The target is the catalytic subunit of a eukaryotic molybdopterin synthase, an enzyme of molybdenum cofactor biosynthesis.

Target sequence: MAADGGRDLITLTTDKLFADRVSESVTCPSCGAVSLFIGTTRDNFEGKKVVRLEYEAYAPMAESKLKKICSHIRTKWPSVRHINIQHRLGLVSVTEASVIIGISSPHRSDSLEALKYCIDTLKATVPIWKKEIYESGEPCWKENKECLWADGGKHPKES

The binder is a 69-residue minibinder with four helices.

Starting sequence: ESMPERFIKFMLKFLDKYSEEEKKEIARGMRMYFAGEMSNEEANKRVEKYGGPKFLDILKEIYEERKKQ

Predicted complex (target, then binder):
Amino acid sequence: MAADGGRDLITLTTDKLFADRVSESVTCPSCGAVSLFIGTTRDNFEGKKVVRLEYEAYAPMAESKLKKICSHIRTKWPSVRHINIQHRLGLVSVTEASVIIGISSPHRSDSLEALKYCIDTLKATVPIWKKEIYESGEPCWKENKECLWADGGKHPKES
Amino acid sequence: ESMPERFIKFMLKFLDKYSEEEKKEIARGMRMYFAGEMSNEEANKRVEKYGGPKFLDILKEIYEERKKQ
Repeated sequence: MAADGGRDLITLTTDKLFADRVSESVTCPSCGAVSLFIGTTRDNFEGKKVVRLEYEAYAPMAESKLKKICSHIRTKWPSVRHINIQHRLGLVSVTEASVIIGISSPHRSDSLEALKYCIDTLKATVPIWKKEIYESGEPCWKENKECLWADGGKHPKES
Repeated sequence: ESMPERFIKFMLKFLDKYSEEEKKEIARGMRMYFAGEMSNEEANKRVEKYGGPKFLDILKEIYEERKKQ
């Protein structure tokens, strides 16, 4: 059953993200569980010192896909109450969050399962990508092996 | 090759039922958007016009199939 009070909050922003605000936004009296995912920026990958990331998106399609992810979550986990998905665009410094997802439900199982689905599907299907900016080198597009277009869009059977 | 270009090529592969002229226009619009030469409002109209919702359903199907591996 779709919850009329269940809210899907989707934000693509250049502003800094705050986990406590996302957590608060999905809290509700009928829910005993809130799950959060925080994707942060590391200062090292494969031996190179990362200074910051720069996120870009095809925002209209990214927003549409995120809405469909929320819709699918509500179909598969009907008890989910609120969903808040925030993804940062532009420059993201080391240790800062690039993505924060909050999901609430009456009991922990649904919120945790929906959260995992949400972040996995986001990384695979939402047209948001990043460049890594290294201390001593030119920026480099970071291959996201989880996204469907990382290897030229080959069908899973063909790759 | 840039990630925007990889995404464009990926999208065009799954729009094979559109004419070559329609594919060229879709690609042109996306490149204009990434170059900052298109408003978000116009980009939204193009996504809706050229089957954005259908393409998003195709993405889901591909993702679910990939998970079986």

The site combines helix, strand and loop surfaces of the target. Tyr58, Pro60, Met61, Pro127 and Trp129 form a largely nonpolar patch, bordered by the polar Ser64, Lys65 and Lys68. The starting binder also reaches the target's C-terminal region, including Trp141, Leu148 and Trp149.

All structures and effects on binding described here are computed rather than measured. Each step makes two swaps in the working design, the best-ranked sequence so far, and is compared with it.

## Step 1: F7W and Y63F

Binder Phe7, in helix 1, lies against target Met61, Pro127, Trp129 and Trp149, while binder Tyr63, in helix 4, meets target Asp120, Thr121, Ala124 and Thr125. The variant ranks worse and is set aside. It cannot be placed reliably on the target, so its contacts are unknown. Tryptophan may be too bulky at position 7, although loss of the tyrosine hydroxyl could also contribute.

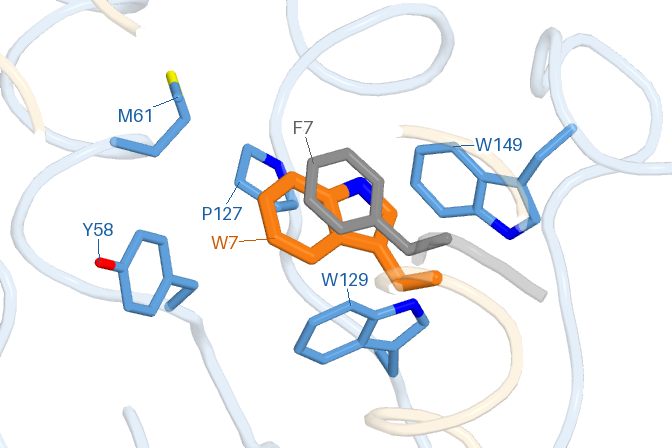
F7W beside target Met61, Pro127, Trp129 and Trp149, with the old side chain in gray, the new one in orange and target residues in blue. The close-ups each come from a single predicted structure, whose polar contacts are dashed; the text goes by what most predictions agree on, which may be fewer bonds.

## Step 2: P53E and K60L

Both swaps fall in binder helix 4, where Pro53 grazes target Lys68 and Lys60 rests against target His72, forming a hydrogen bond with it. The pair is predicted to be helpful, and both swaps enter the working design. Glu53 makes a hydrogen bond to target Ser64 and a salt bridge with Lys68, while Leu60 stays against His72 without the hydrogen bond. An acidic side chain plausibly suits this lysine-rich border, but neither swap is tested alone.

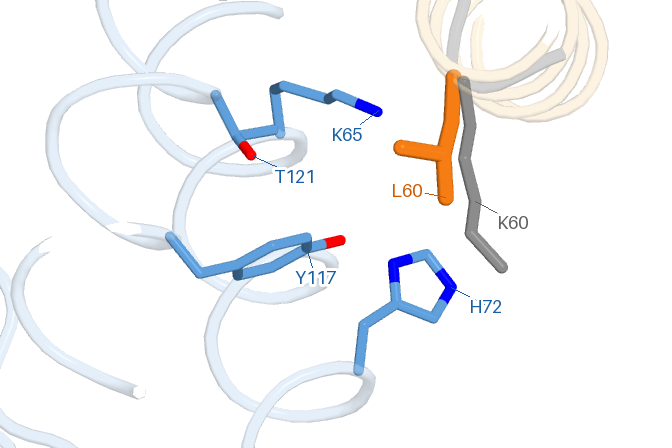
K60L with target Lys65, His72, Tyr117 and Thr121.

## Step 3: M11I and Y33F

Binder Met11, in helix 1, touches target Met61. Binder Tyr33, in helix 2, sits against target Tyr58 and Pro60 and hydrogen-bonds to the backbone of Ala59. Together the swaps rank worse and are dropped. No dependable binding geometry emerges. Phenylalanine lacks the hydroxyl for a side-chain hydrogen bond, and branched isoleucine may fit less easily than flexible methionine.

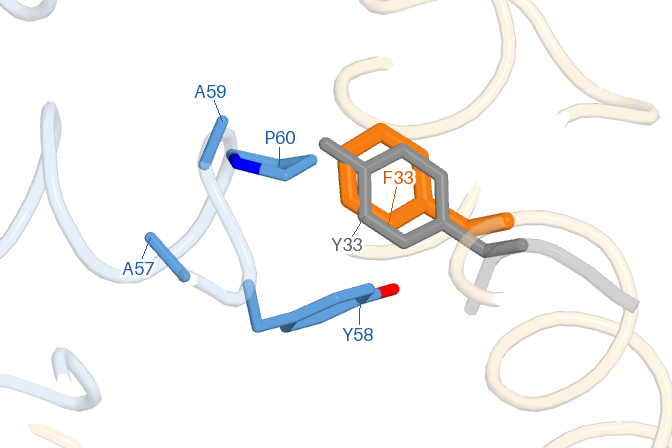
Y33F near target Ala57, Tyr58, Ala59 and Pro60.

## Step 4: F34Y and E65N

Phe34 in binder helix 2 contacts target Tyr58 and Trp129, whereas Glu65 in helix 4 has no consistent partner on the target. This combination is predicted to be very harmful and is not kept. The variant's position on the target is uncertain. Burying a hydroxyl among aromatic rings may be costly, and asparagine, a poor helix former, may weaken helix 4.

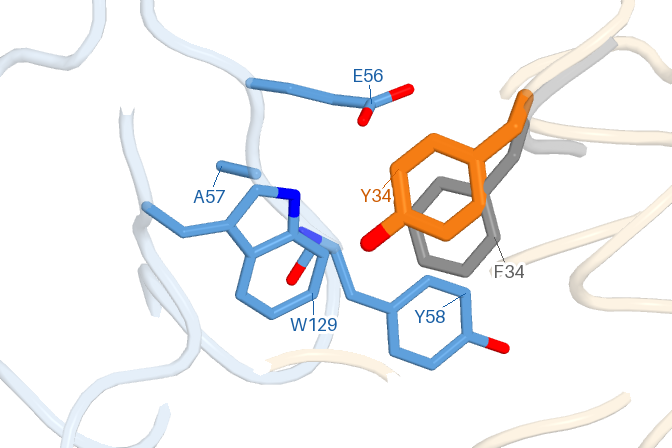
F34Y, with the variant laid onto the working design's pose, near target Glu56, Ala57, Tyr58 and Trp129.

## Step 5: M3L and F34L

Leucine replaces both binder Met3, which lies along target Trp129, Trp141 and Glu143 from helix 1, and binder Phe34, which meets target Tyr58 and Trp129. The swaps are predicted to be harmless but offer no advantage, so the working design is unchanged. Each leucine keeps its predecessor's partners, suggesting that a medium-sized nonpolar side chain is enough at both positions.

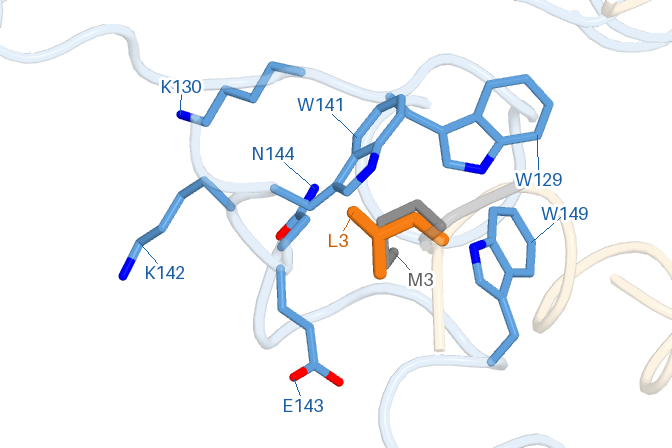
M3L among target residues including Trp129, Trp141, Glu143 and Trp149.

## Step 6: F7M and Y63M

In the working design, Phe7 is surrounded by target Tyr58, Met61, Pro127, Trp129 and Trp149, and Tyr63 touches target Thr121, Ala124 and Thr125. With methionine at both positions, the design ranks far worse and is discarded. It yields no trustworthy model of the complex. Flexible chains may be poor substitutes for broad, rigid rings here, though the loss cannot be divided between the swaps.

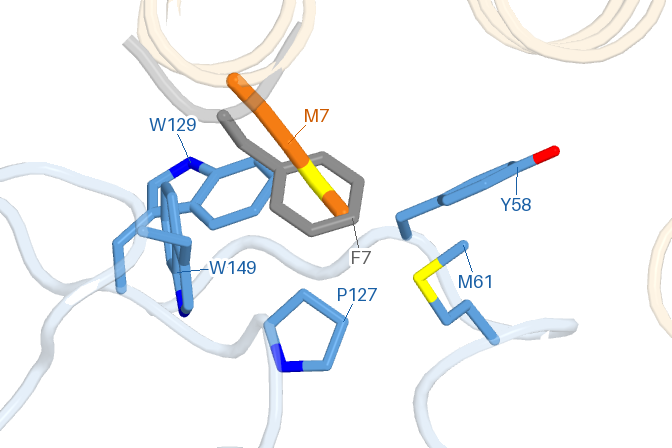
F7M with target Tyr58, Met61, Pro127, Trp129 and Trp149.

## Step 7: V47A and D57A

Binder Val47, in helix 3, contacts target Tyr58 and Met61, and binder Asp57, in helix 4, forms a salt bridge with target Lys68. Trimming both to alanine is predicted to be harmful, so the original residues stay. The new contacts cannot be assigned with confidence. The penalty may reflect less nonpolar surface at position 47, the missing charge at position 57, or both.

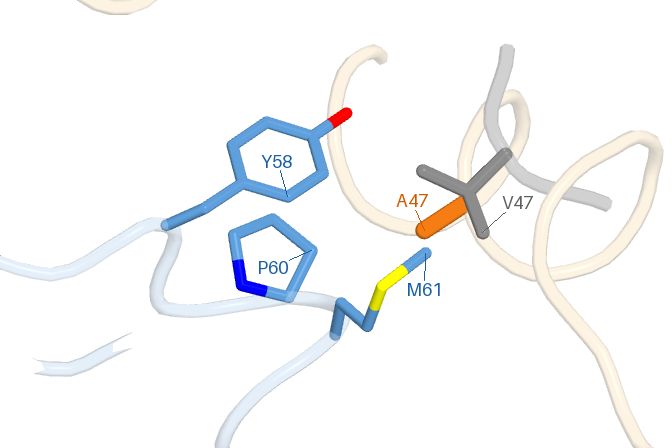
V47A beside target Tyr58, Pro60 and Met61.

## Step 8: S2Q and K67M

Ser2, in the binder's N-terminal loop, touches target Trp141, while Lys67, near the end of helix 4, only brushes target Tyr117. The result ranks worse and is not carried forward. Neither new residue holds a steady contact with the target, and binder Leu56 loses its contact with target Lys68. Changes at the chain ends may therefore alter how the rest of the binder sits.

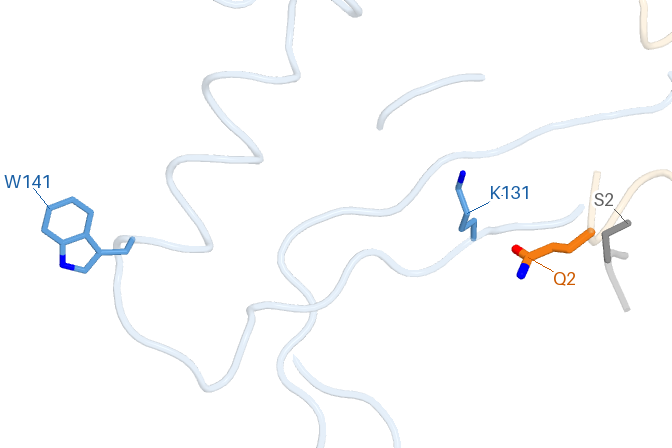
S2Q near target Lys131 and Trp141.

## Step 9: K13Q and F14V

In binder helix 1, Lys13 hydrogen-bonds to the backbone of target Gly153, and Phe14 makes no lasting target contact. These swaps are predicted to be harmful and are left out. Gln13 merely skims target Lys154, Val14 stays off the interface, and the hydrogen bond from binder Glu53 to target Ser64 disappears. The lost bonds could account for the result, as could poorer packing within the binder around the smaller valine.

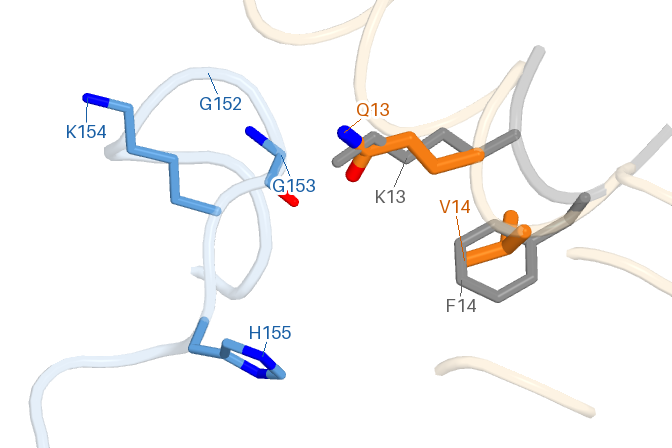
K13Q and F14V with target Gly152, Gly153, Lys154 and His155.

## Step 10: M30F and F55Y

Binder Met30, in helix 2, leans on target Tyr58, and binder Phe55, in helix 4, on target Met61. The variant ranks worse, and the working design stands. Phe30 still reaches Tyr58, but Tyr55 no longer holds onto the target, and binder Phe10 parts from target Leu148. Extra bulk at position 30 or a hydroxyl in the nonpolar surroundings of position 55 may disturb the fit.

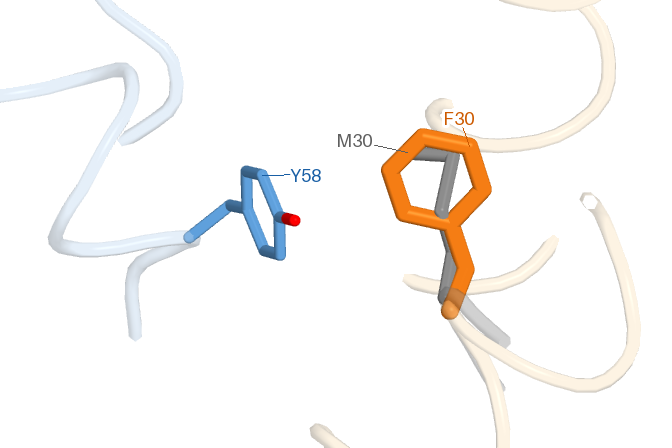
M30F beside target Tyr58.

## Step 11: F7H and E64A

Binder Phe7 occupies the patch around target Met61, Pro127 and Trp129, while binder Glu64, in helix 4, has only a glancing contact with target Tyr117. The pair ranks far worse and is rejected. No reliable arrangement of the complex is obtained. Histidine is probably too polar for this patch. All three replacements of Phe7 accompany a drop in rank, which points to a preference for phenylalanine, although each comes with a second swap.

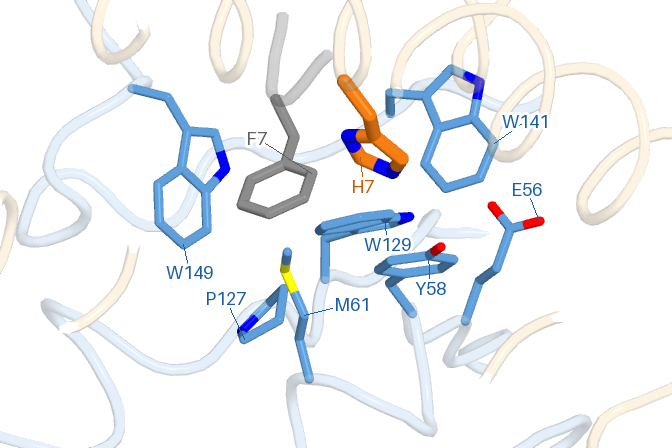
F7H, with the variant laid onto the working design's pose, among target Tyr58, Met61, Pro127, Trp129 and Trp149.

## Step 12: F10T and Y33M

Phe10 in binder helix 1 covers target Leu148, Trp149 and Gly153, and binder Tyr33 engages target Tyr58, Pro60 and the Ala59 backbone. Removing both rings is predicted to be strongly harmful, so neither swap is retained. How this variant would sit is unresolved. Small, polar threonine may cover the Leu148 surface poorly and weaken helix 1, while methionine cannot reproduce the tyrosine's hydrogen bond.

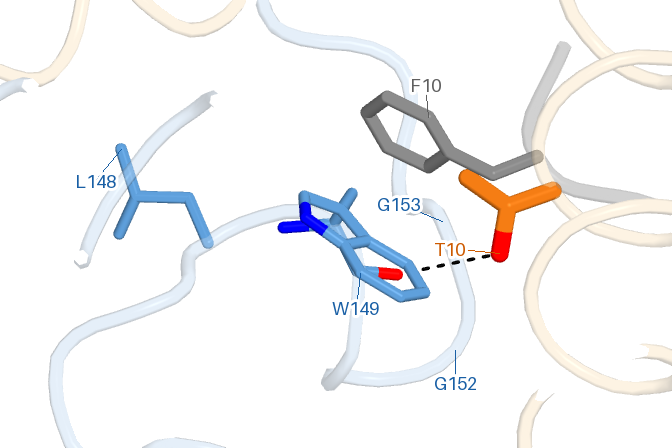
F10T near target Leu148, Trp149, Gly152 and Gly153.

## Step 13: I62A and R66F

From binder helix 4, Ile62 contacts target Leu148 and Pro156, while Arg66 touches target Leu148 and forms a salt bridge with Asp151. The variant ranks far better and becomes the working design.

The new side chains do little at the interface: Ala62 has no steady target contact, and Phe66 only grazes target Trp129. However, the whole binder shifts. Its Phe34 gains target Ala57, and its Val47 and Leu56 gain target Pro60. Meanwhile, binder Phe7 leaves target Pro127 and Trp149, and binder Phe10 leaves target Leu148. The swapped residues' own contacts do not explain the gain. Releasing the target's C-terminal region may let the binder settle better around Pro60 and Met61.

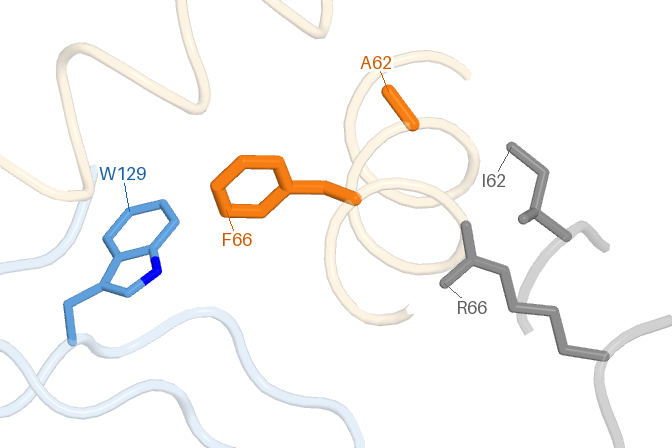
R66F and I62A near target Trp129, with the old binder laid onto the new pose.

## Step 14: M30V and Y33V

In the shifted pose, binder Met30 and Tyr33 both rest on target Tyr58. Valine at both positions leaves the ranking about the same and is not adopted. Both valines still reach Tyr58. Binder Asn40 and Asn44 pick up target Ala59 and Pro60, respectively, while binder Val47 loses Tyr58. Smaller nonpolar residues appear sufficient in this pose, perhaps because neighboring contacts compensate.

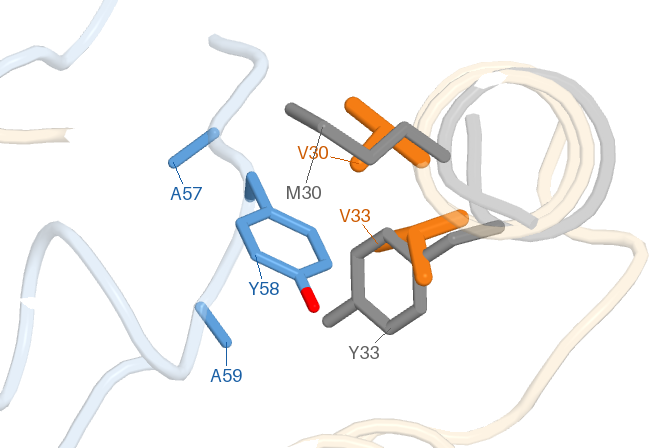
Y33V and M30V with target Ala57, Tyr58 and Ala59.

## Step 15: I26V and F34L

In binder helix 2, Ile26 has no regular target partner, whereas Phe34 now spans target Glu56, Ala57, Tyr58 and Trp129. Shrinking both is predicted to be harmless, and the working design remains as it is. Leu34 retains only Ala57, binder Tyr33 gains target Ala59, and binder Val47 loses target Tyr58. As in step 5, the ring at position 34 seems dispensable despite its broad reach.

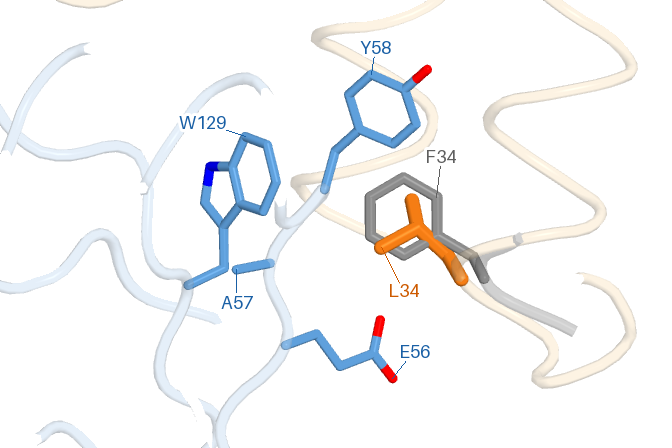
F34L beside target Glu56, Ala57, Tyr58 and Trp129.

## Step 16: Y63V and K67Y

Binder Tyr63 now lies against target Met61, Val126, Pro127 and Trp129, and binder Lys67 hydrogen-bonds to the backbone of target Ala124. The variant ranks about level with the working design and does not replace it. Val63 keeps Met61 and Pro127, while binder Leu60 loses Pro127. Tyr67 meets target Thr125 and forms hydrogen bonds to Trp129 and the Val126 backbone, which may offset the smaller side chain at position 63.

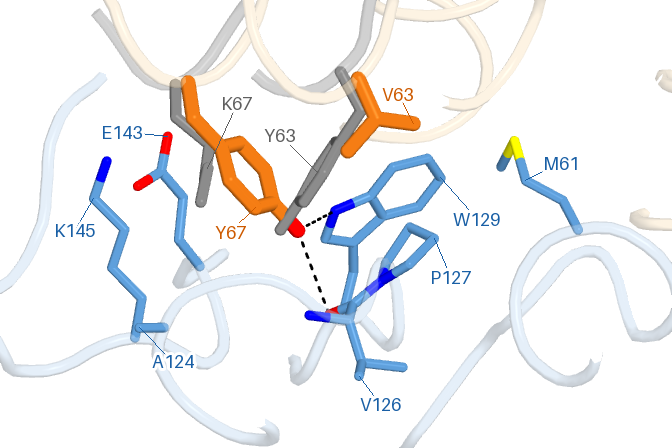
K67Y and Y63V with target Met61, Ala124, Val126, Pro127 and Trp129.

## The resulting design and the target's preferences

The best design overall is that of step 13, which carries P53E, K60L, I62A and R66F. It ranks far better than the start, and its interface is predicted with confidence.

Final sequence: ESMPERFIKFMLKFLDKYSEEEKKEIARGMRMYFAGEMSNEEANKRVEKYGGEKFLDILLEAYEEFKKQ

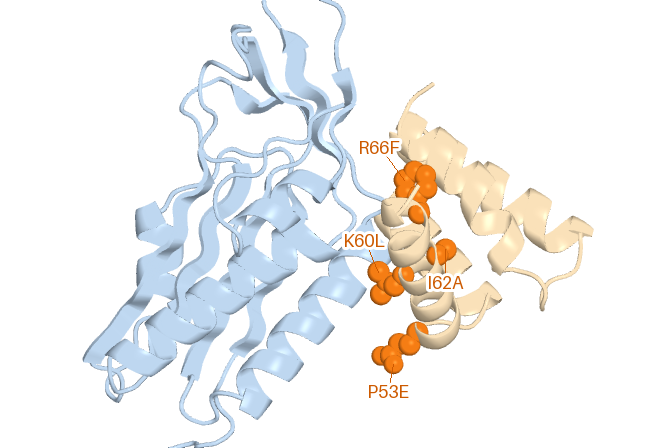
The whole final complex, with the target in pale blue, the binder in pale orange and side chains that differ from the start as orange spheres.

The predictions favor broad nonpolar coverage of target Tyr58, Pro60, Met61, Pro127 and Trp129. Binder Met3, Pro4 and Phe7 cover Trp129; Met30, Tyr33 and Phe34 gather around Tyr58; and Ala43 and Val47 meet Pro60. From binder helix 4, Leu56, Leu59, Leu60 and Tyr63 surround Met61. At the border, the predictions favor an acidic partner for target Lys68, supplied by binder Asp57 in the final pose, and accept either lysine or tyrosine at position 67 as a hydrogen-bonding partner for the target backbone.

Phenylalanine is the favored residue at binder position 7, and alanine at 62 with phenylalanine at 66 is preferred over the pair that holds the target's C-terminal region. Leucine is tolerated at 3 and 34. In the final pose, so are valines at 30 and 33, and valine at 63 alongside Tyr67. The predictions disfavor variants that replace Phe7, put hydroxyl-bearing residues at 10, 34 or 55, or trim Val47 and Asp57 together. Those cautions are inferences from paired swaps, all made before the pose shifts.